# Fitting a minibinder to a MerR family regulator

How can a small protein grip a surface that mixes charges, hydroxyl groups and aromatic rings? Polar groups give up water when buried and need new partners, while nonpolar groups need a close fit. That is the problem posed by this site on a MerR family transcriptional regulator from Anaerostipes.

The target sequence, possibly one domain of the protein: MKTVREVSRLTDVSVRTFDYYDEIGLLCPDRVTEAGYGLYVTRALERLQNILLFRELEFSLKDIREILDRSDFDRQKALDQQI

The starting binder, 94 residues long: NFLGLSVDPDQAEEIIDLLFEAADVFKAEGQPTAERLVRTDAERVRDGEFASEEERLAAVRELGVEYGMFILENFGDSDALRTVAERLLRVALN

The predicted pose of the binder on its target:
Amino acid sequence: MKTVREVSRLTDVSVRTFDYYDEIGLLCPDRVTEAGYGLYVTRALERLQNILLFRELEFSLKDIREILDRSDFDRQKALDQQI
Amino acid sequence: NFLGLSVDPDQAEEIIDLLFEAADVFKAEGQPTAERLVRTDAERVRDGEFASEEERLAAVRELGVEYGMFILENFGDSDALRTVAERLLRVALN
């Protein structure tokens, strides 16, 4: 389980991007500590990895959310389709 | 500062002005979530209570870096926002 600051450091993504992703429902922390920091577990980190991959491929955040929220999501199939 | 952990008062004023400019551009581009996030933070460092002026200046510098990166990461296709982000980073990392 990792804090937002730890994930930000590991990914070079701003903390404010994680706040934004939380607010729009793209990536939410699994828990919030008593100090108010978000905590991310393995499944959330896997979703983040997919978000960053699709962002690098220039998908919009709207499209990324739609892709990742599908019940039949398959990362390799989505990459092959290159929306 | 050795690690660029703070800014002087003139730089802080410039960063705060740029944060409000970013909020206005977000509003004009139909981005109400991003507008609210940046405007709330800008108001906090402009008007809020801090233990010292040094803590406030460090918080302003941190916001400049964070929102500069945030904009480039998520809104880099907007010329107006990209320009604000580049200025934020130039002032805050200098």

Every structure and binding outcome here comes from computation, not experiment. Each step changes the best design so far, called the reference, and is compared with it.

## Step 1: R36->K and V38->T

In the binder's second helix, R36 forms a salt bridge with target E23, while V38 makes no lasting target contact. Is predicted binding gained or reduced with R36->K and V38->T?

Reduced, so the reference stays. Neither new residue holds a steady contact. Lysine keeps the charge but may be too short to bridge to E23, though V38->T could also contribute.

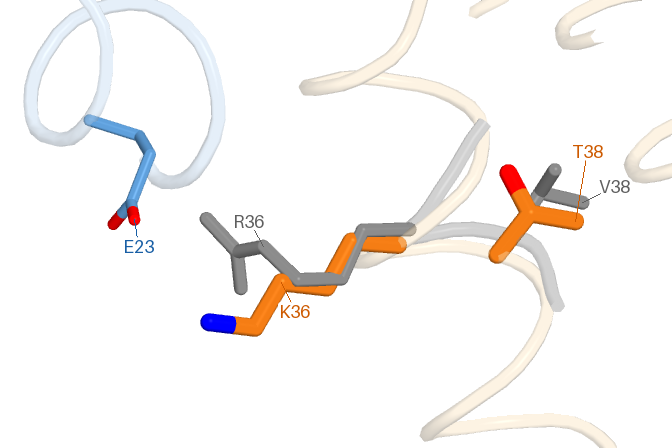
R36->K and V38->T near target E23, with old side chains gray, new ones orange and target residues blue. Each close-up shows one of several predicted models, with close polar atoms joined by dashes; some don't hold up in repeat predictions, and the text doesn't count them.

## Step 2: E66->Q and E73->L

In the binder's third helix, E66 hydrogen-bonds to the backbone of target V15 and R16, and E73 to target S14 and T17. What's the predicted binding outcome of E66->Q and E73->L?

A large reduction, with no reliable bound structure. Two carboxylates go at once, so the cost cannot be assigned to either.

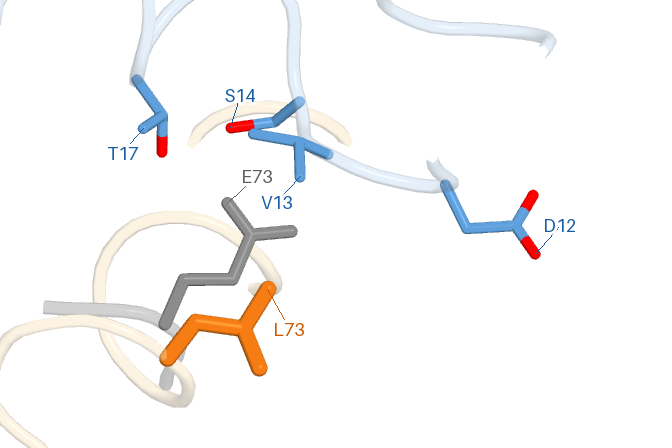
E73->L overlaid on the earlier pose, near target D12, V13, S14 and T17.

## Step 3: D41->Q and M69->L

Binder D41, in helix 2, forms a salt bridge with target R16, and M69, in helix 3, rests on target S14. Predicted gain, loss or no change from D41->Q and M69->L?

A large loss, and the binder's position becomes uncertain. Glutamine cannot offset R16's charge, a plausible cause, although leucine's branched shape may matter too.

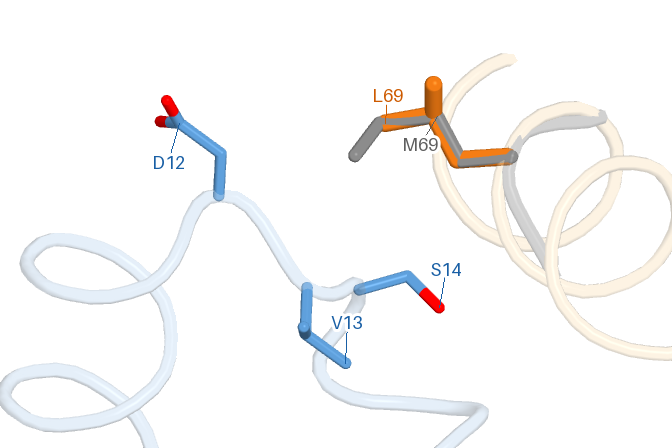
M69->L overlaid on the earlier pose, beside target D12, V13 and S14.

## Step 4: E66->T and N74->K

Binder E66 meets the target backbone at V15 and R16, while N74, in helix 3, hydrogen-bonds to target T17 and Y21. Does predicted binding survive E66->T and N74->K intact?

No, it weakens sharply, leaving no dependable pose. Threonine probably falls short of that backbone, and lysine brings a positive charge near target R55.

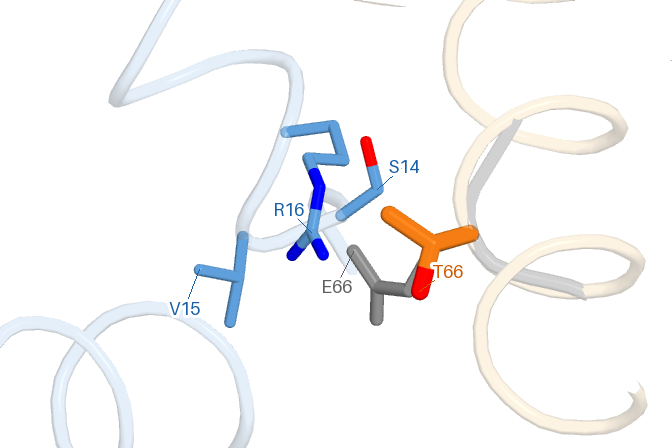
E66->T overlaid on the earlier pose, beside target S14, V15 and R16.

## Step 5: D41->N and N74->L

Binder D41 pairs with target R16, and N74 with the hydroxyls of target T17 and Y21. Is the variant with D41->N and N74->L predicted to bind more tightly or more loosely than the reference?

Far more loosely, with no clear placement. Both changes roughly preserve size, which suggests that the missing charge, the missing hydrogen bonds or both matter.

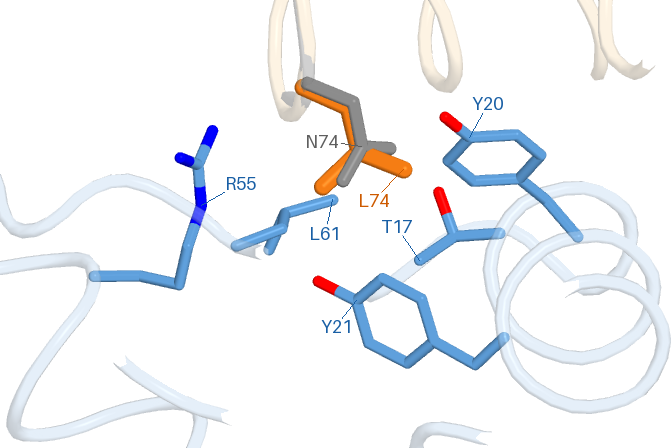
N74->L overlaid on the earlier pose, among target T17, Y20, Y21, R55 and L61.

## Step 6: M69->K and F70->L

Binder M69 rests on target S14, and its neighbor F70 lies against target R16, T17 and Y20. Is predicted binding gained or reduced with M69->K and F70->L?

Gained, and this design becomes the reference. K69 still rests on S14 and adds a salt bridge to target D12. L70 keeps R16 and T17 but leaves Y20, while binder N74 now packs against target Y21. The new charge pair and a less crowded fit may both help.

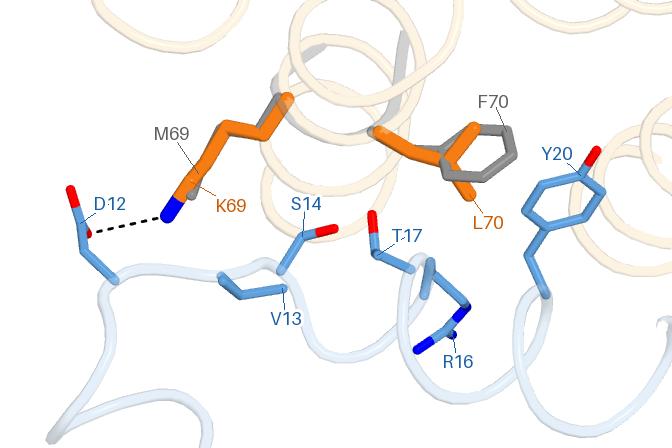
M69->K and F70->L with target D12, V13, S14, R16, T17 and Y20.

## Step 7: L37->Y and D41->V

Along binder helix 2, L37 lies against target Y20 and E23, and D41 pairs with target R16. What's the predicted binding outcome of L37->Y and D41->V?

A large reduction, without a trustworthy pose. Tyrosine may be too bulky beside Y20, and valine offers R16 no opposite charge.

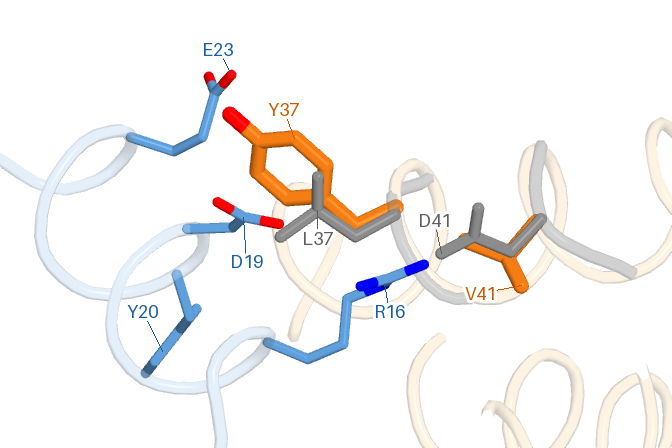
L37->Y and D41->V overlaid on the earlier pose, near target R16, D19, Y20 and E23.

## Step 8: E73->H and N74->A

Binder E73 hydrogen-bonds to target S14 and T17, and N74 to target T17 and Y21. Predicted gain, loss or no change from E73->H and N74->A?

Loss. H73 hydrogen-bonds to Y21 and lies against T17, Y21 and R55, while A74 only grazes the target. The histidine's contacts apparently do not make up for those given up by the pair.

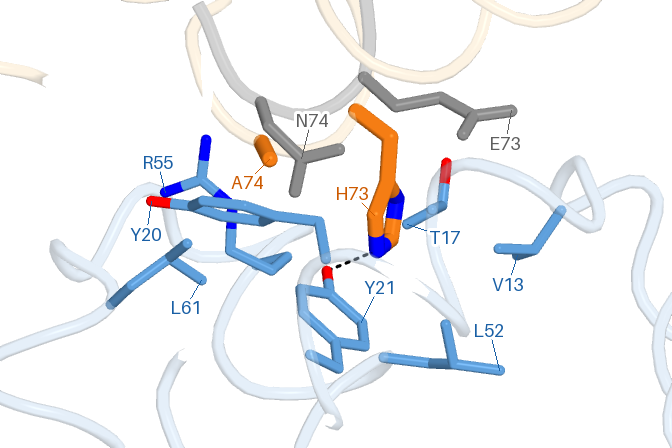
E73->H and N74->A among target V13, T17, Y20, Y21, L52, R55 and L61.

## Step 9: L70->A and E73->D

Binder L70 covers target R16 and T17, while E73 reaches target V13, S14 and T17. Does predicted binding survive L70->A and E73->D intact?

No, it weakens greatly, and no convincing complex emerges. Both side chains shrink, probably leaving a gap over T17 and a carboxylate short of its partners.

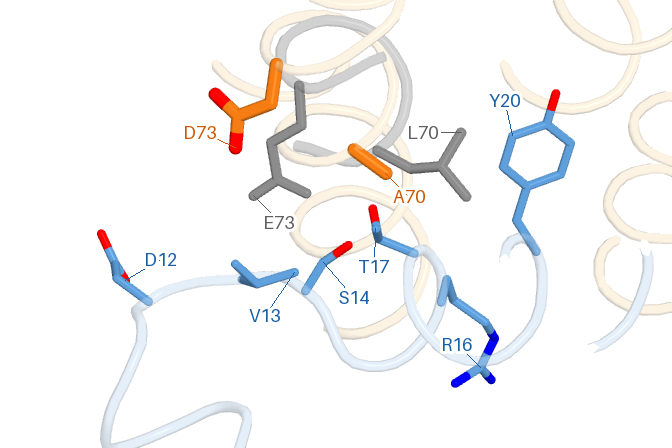
L70->A and E73->D overlaid on the earlier pose, near target D12, V13, S14, R16, T17 and Y20.

## Step 10: R44->M and Y67->L

Binder R44, in helix 2, sits near the like charge of target R16, and Y67, in helix 3, packs against that same arginine. With R44->M and Y67->L, is modelled binding tighter or looser?

Much looser, with the pose in doubt. Any relief from repulsion seems outweighed, perhaps by losing the aromatic ring against R16 or by a role of R44 within the binder.

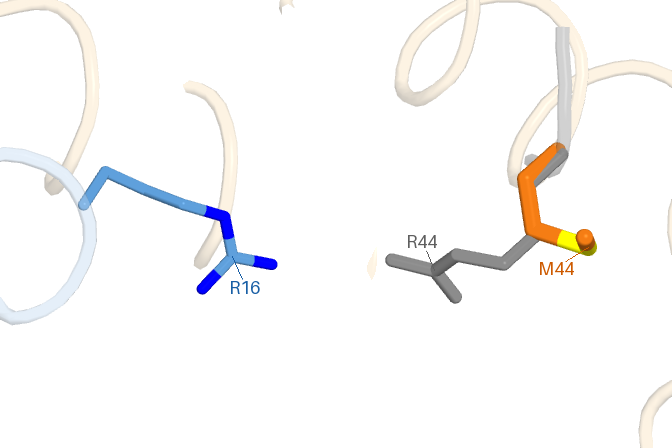
R44->M overlaid on the earlier pose, next to target R16.

## Step 11: T33->V and E73->L

Binder T33, in helix 2, touches target Y20, E23 and I24. E73 touches target V13 and hydrogen-bonds to S14 and T17. Is predicted binding gained or reduced with T33->V and E73->L?

Gained, giving a new reference. V33 keeps threonine's contacts, while L73 packs on target V13 and L52 and retains a backbone hydrogen bond to R55. Binder L37 loses touch with E23, and N74 loses its bond to T17. Nonpolar packing may repay the lost hydrogen bonds. Since E73->L also appears in step 2, suspicion there shifts toward E66->Q, although the surrounding sequence differs.

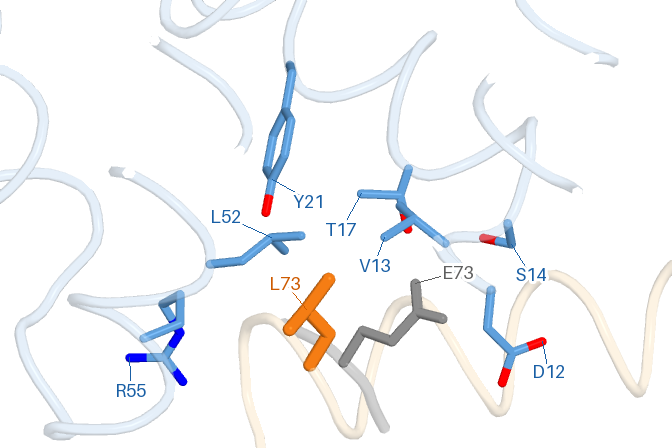
E73->L among target D12, V13, S14, T17, Y21, L52 and R55.

## Step 12: L37->Y and E66->T

Binder L37 rests on target Y20, and E66 packs and hydrogen-bonds along target S14, V15 and R16. What's the predicted binding outcome of L37->Y and E66->T?

A large reduction, with no secure placement. Each change has already fared badly with another partner, so crowding at 37 and short reach at 66 both remain plausible.

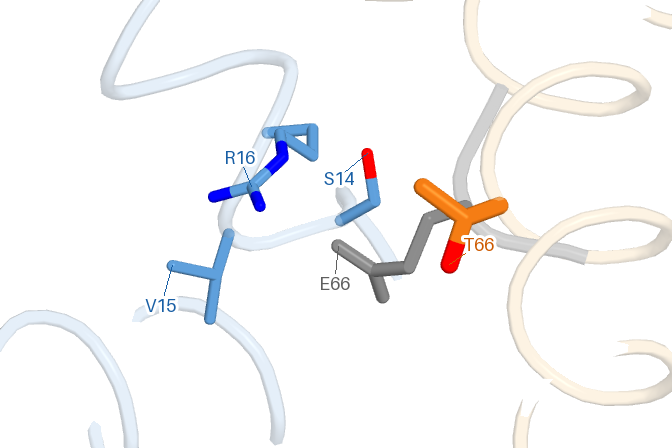
E66->T beside target S14, V15 and R16.

## Step 13: R36->K and L73->E

Binder R36 bridges to target E23, and L73 packs on target V13 and L52. Predicted gain, loss or no change from R36->K and L73->E?

Loss. E73 recovers its bonds to S14 and T17, and binder N74 its bond to T17. However, K36 again misses E23, and contacts with target L52 and L61 disappear. The lost salt bridge, the lost packing or both could be responsible.

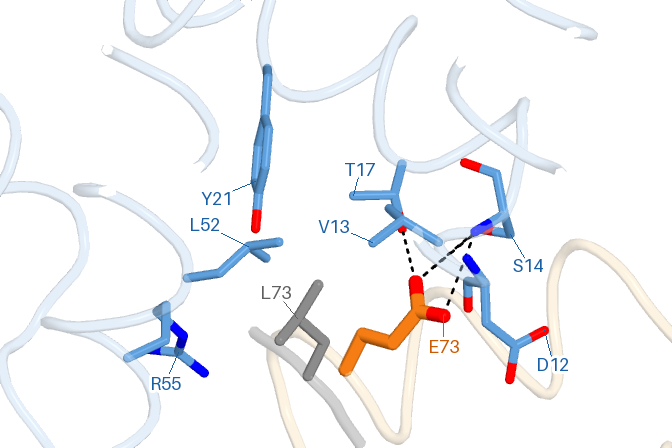
L73->E among target D12, V13, S14, T17, Y21, L52 and R55.

## Step 14: E66->A and L73->A

Binder E66 holds the target backbone from S14 to R16, while L73 meets target V13 and L52. Does predicted binding survive E66->A and L73->A intact?

No, it drops steeply, and the pose is unresolved. Alanine's methyl group can probably replace neither the carboxylate's hydrogen bonds nor leucine's bulk.

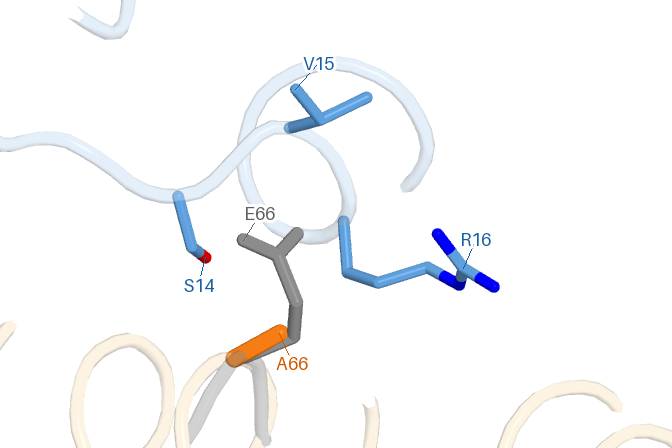
E66->A overlaid on the earlier pose, beside target S14, V15 and R16.

## Step 15: V33->P and F75->H

Binder V33 touches target Y20, E23 and I24, and F75, in the loop after helix 3, also lies against Y20. Should V33->P and F75->H give tighter or looser predicted binding?

Far looser, with no credible pose. Proline may distort helix 2, and histidine gives Y20 a smaller, more polar neighbor.

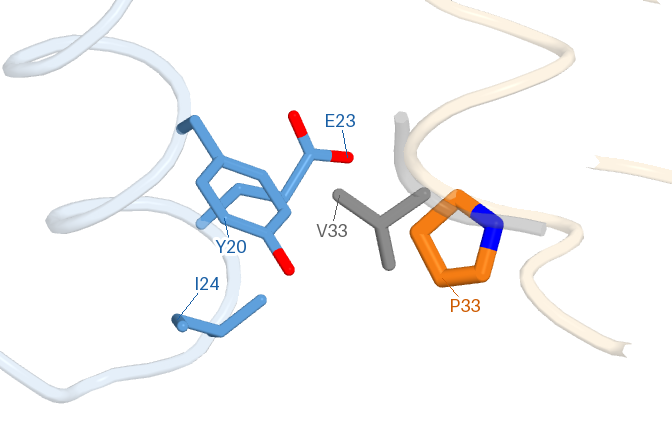
V33->P overlaid on the earlier pose, near target Y20, E23 and I24.

## Step 16: A34->L and G76->A

Binder A34, in helix 2, touches target Y20, while loop residue G76 has no regular target contact. Is predicted binding gained or reduced with A34->L and G76->A?

Greatly reduced. L34 still touches Y20 and A76 stays clear of the target. Binder E62 even gains a salt bridge to target R5, and K69 adds contacts with D12. The contacts do not explain the loss, though crowding or loop strain might.

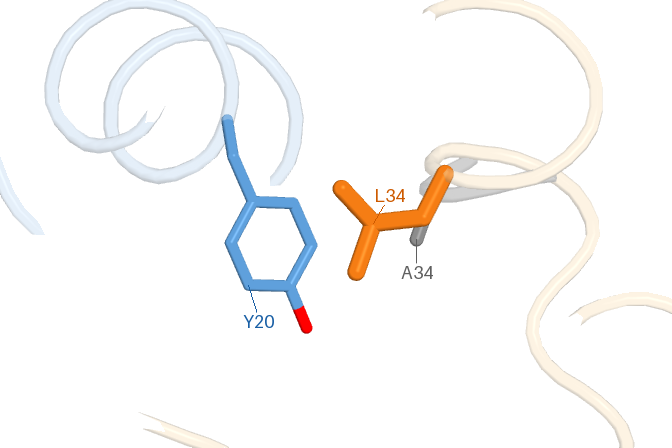
A34->L next to target Y20.

## Step 17: V33->M and L73->M

Binder V33 packs on target Y20, E23 and I24, and L73 on target V13 and L52. What's the predicted binding outcome of V33->M and L73->M?

A large reduction. M33 touches only I24, and M73 keeps V13 and the backbone bond to R55 but loses L52. Flexible methionine seems to fill these spaces less well than the branched residues do.

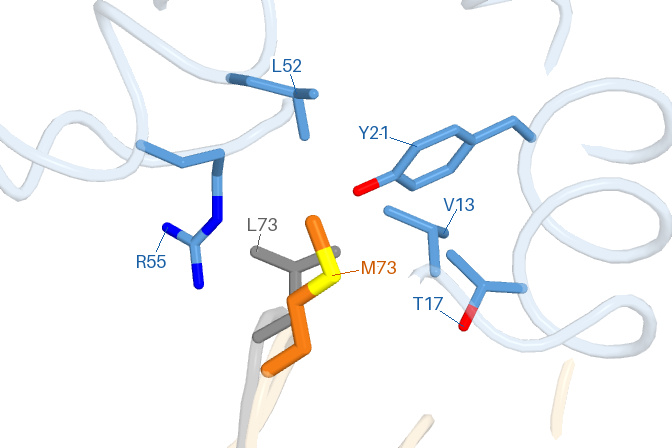
L73->M among target V13, T17, Y21, L52 and R55.

## What this target wants

The best design comes from step 11 and carries T33->V, M69->K, F70->L and E73->L. Its modelled interface is confident, and its predicted binding is far better than the starting design's.

Its sequence: NFLGLSVDPDQAEEIIDLLFEAADVFKAEGQPVAERLVRTDAERVRDGEFASEEERLAAVRELGVEYGKLILLNFGDSDALRTVAERLLRVALN

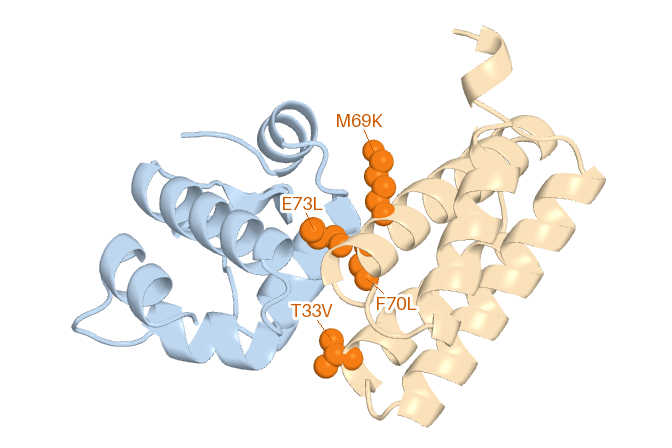
The final complex, with the target pale blue, the binder pale orange and side chains that differ from the start as orange spheres.

Because changes come in pairs, each position's role is an inference. The predictions favor matched charges: binder R36 for target E23, D41 for R16, and K69 for D12. They also favor binder E66, whose carboxylate suits the exposed backbone at the start of the target helix around V15 and R16, and N74, a small amide that hydrogen-bonds to target Y21.

For packing, they favor binder V33, A34, L37 and F75 around target Y20, Y67 and L70 against R16, and L73 against V13 and L52.

They disfavor designs that neutralize or shorten binder E66, neutralize D41, swap R36 for lysine, replace N74, add bulk at 33, 34 or 37, or trim 70 or 73 to alanine. Designs lacking the aromatic ring of Y67 or F75, or the loop's G76, also fare poorly in the models.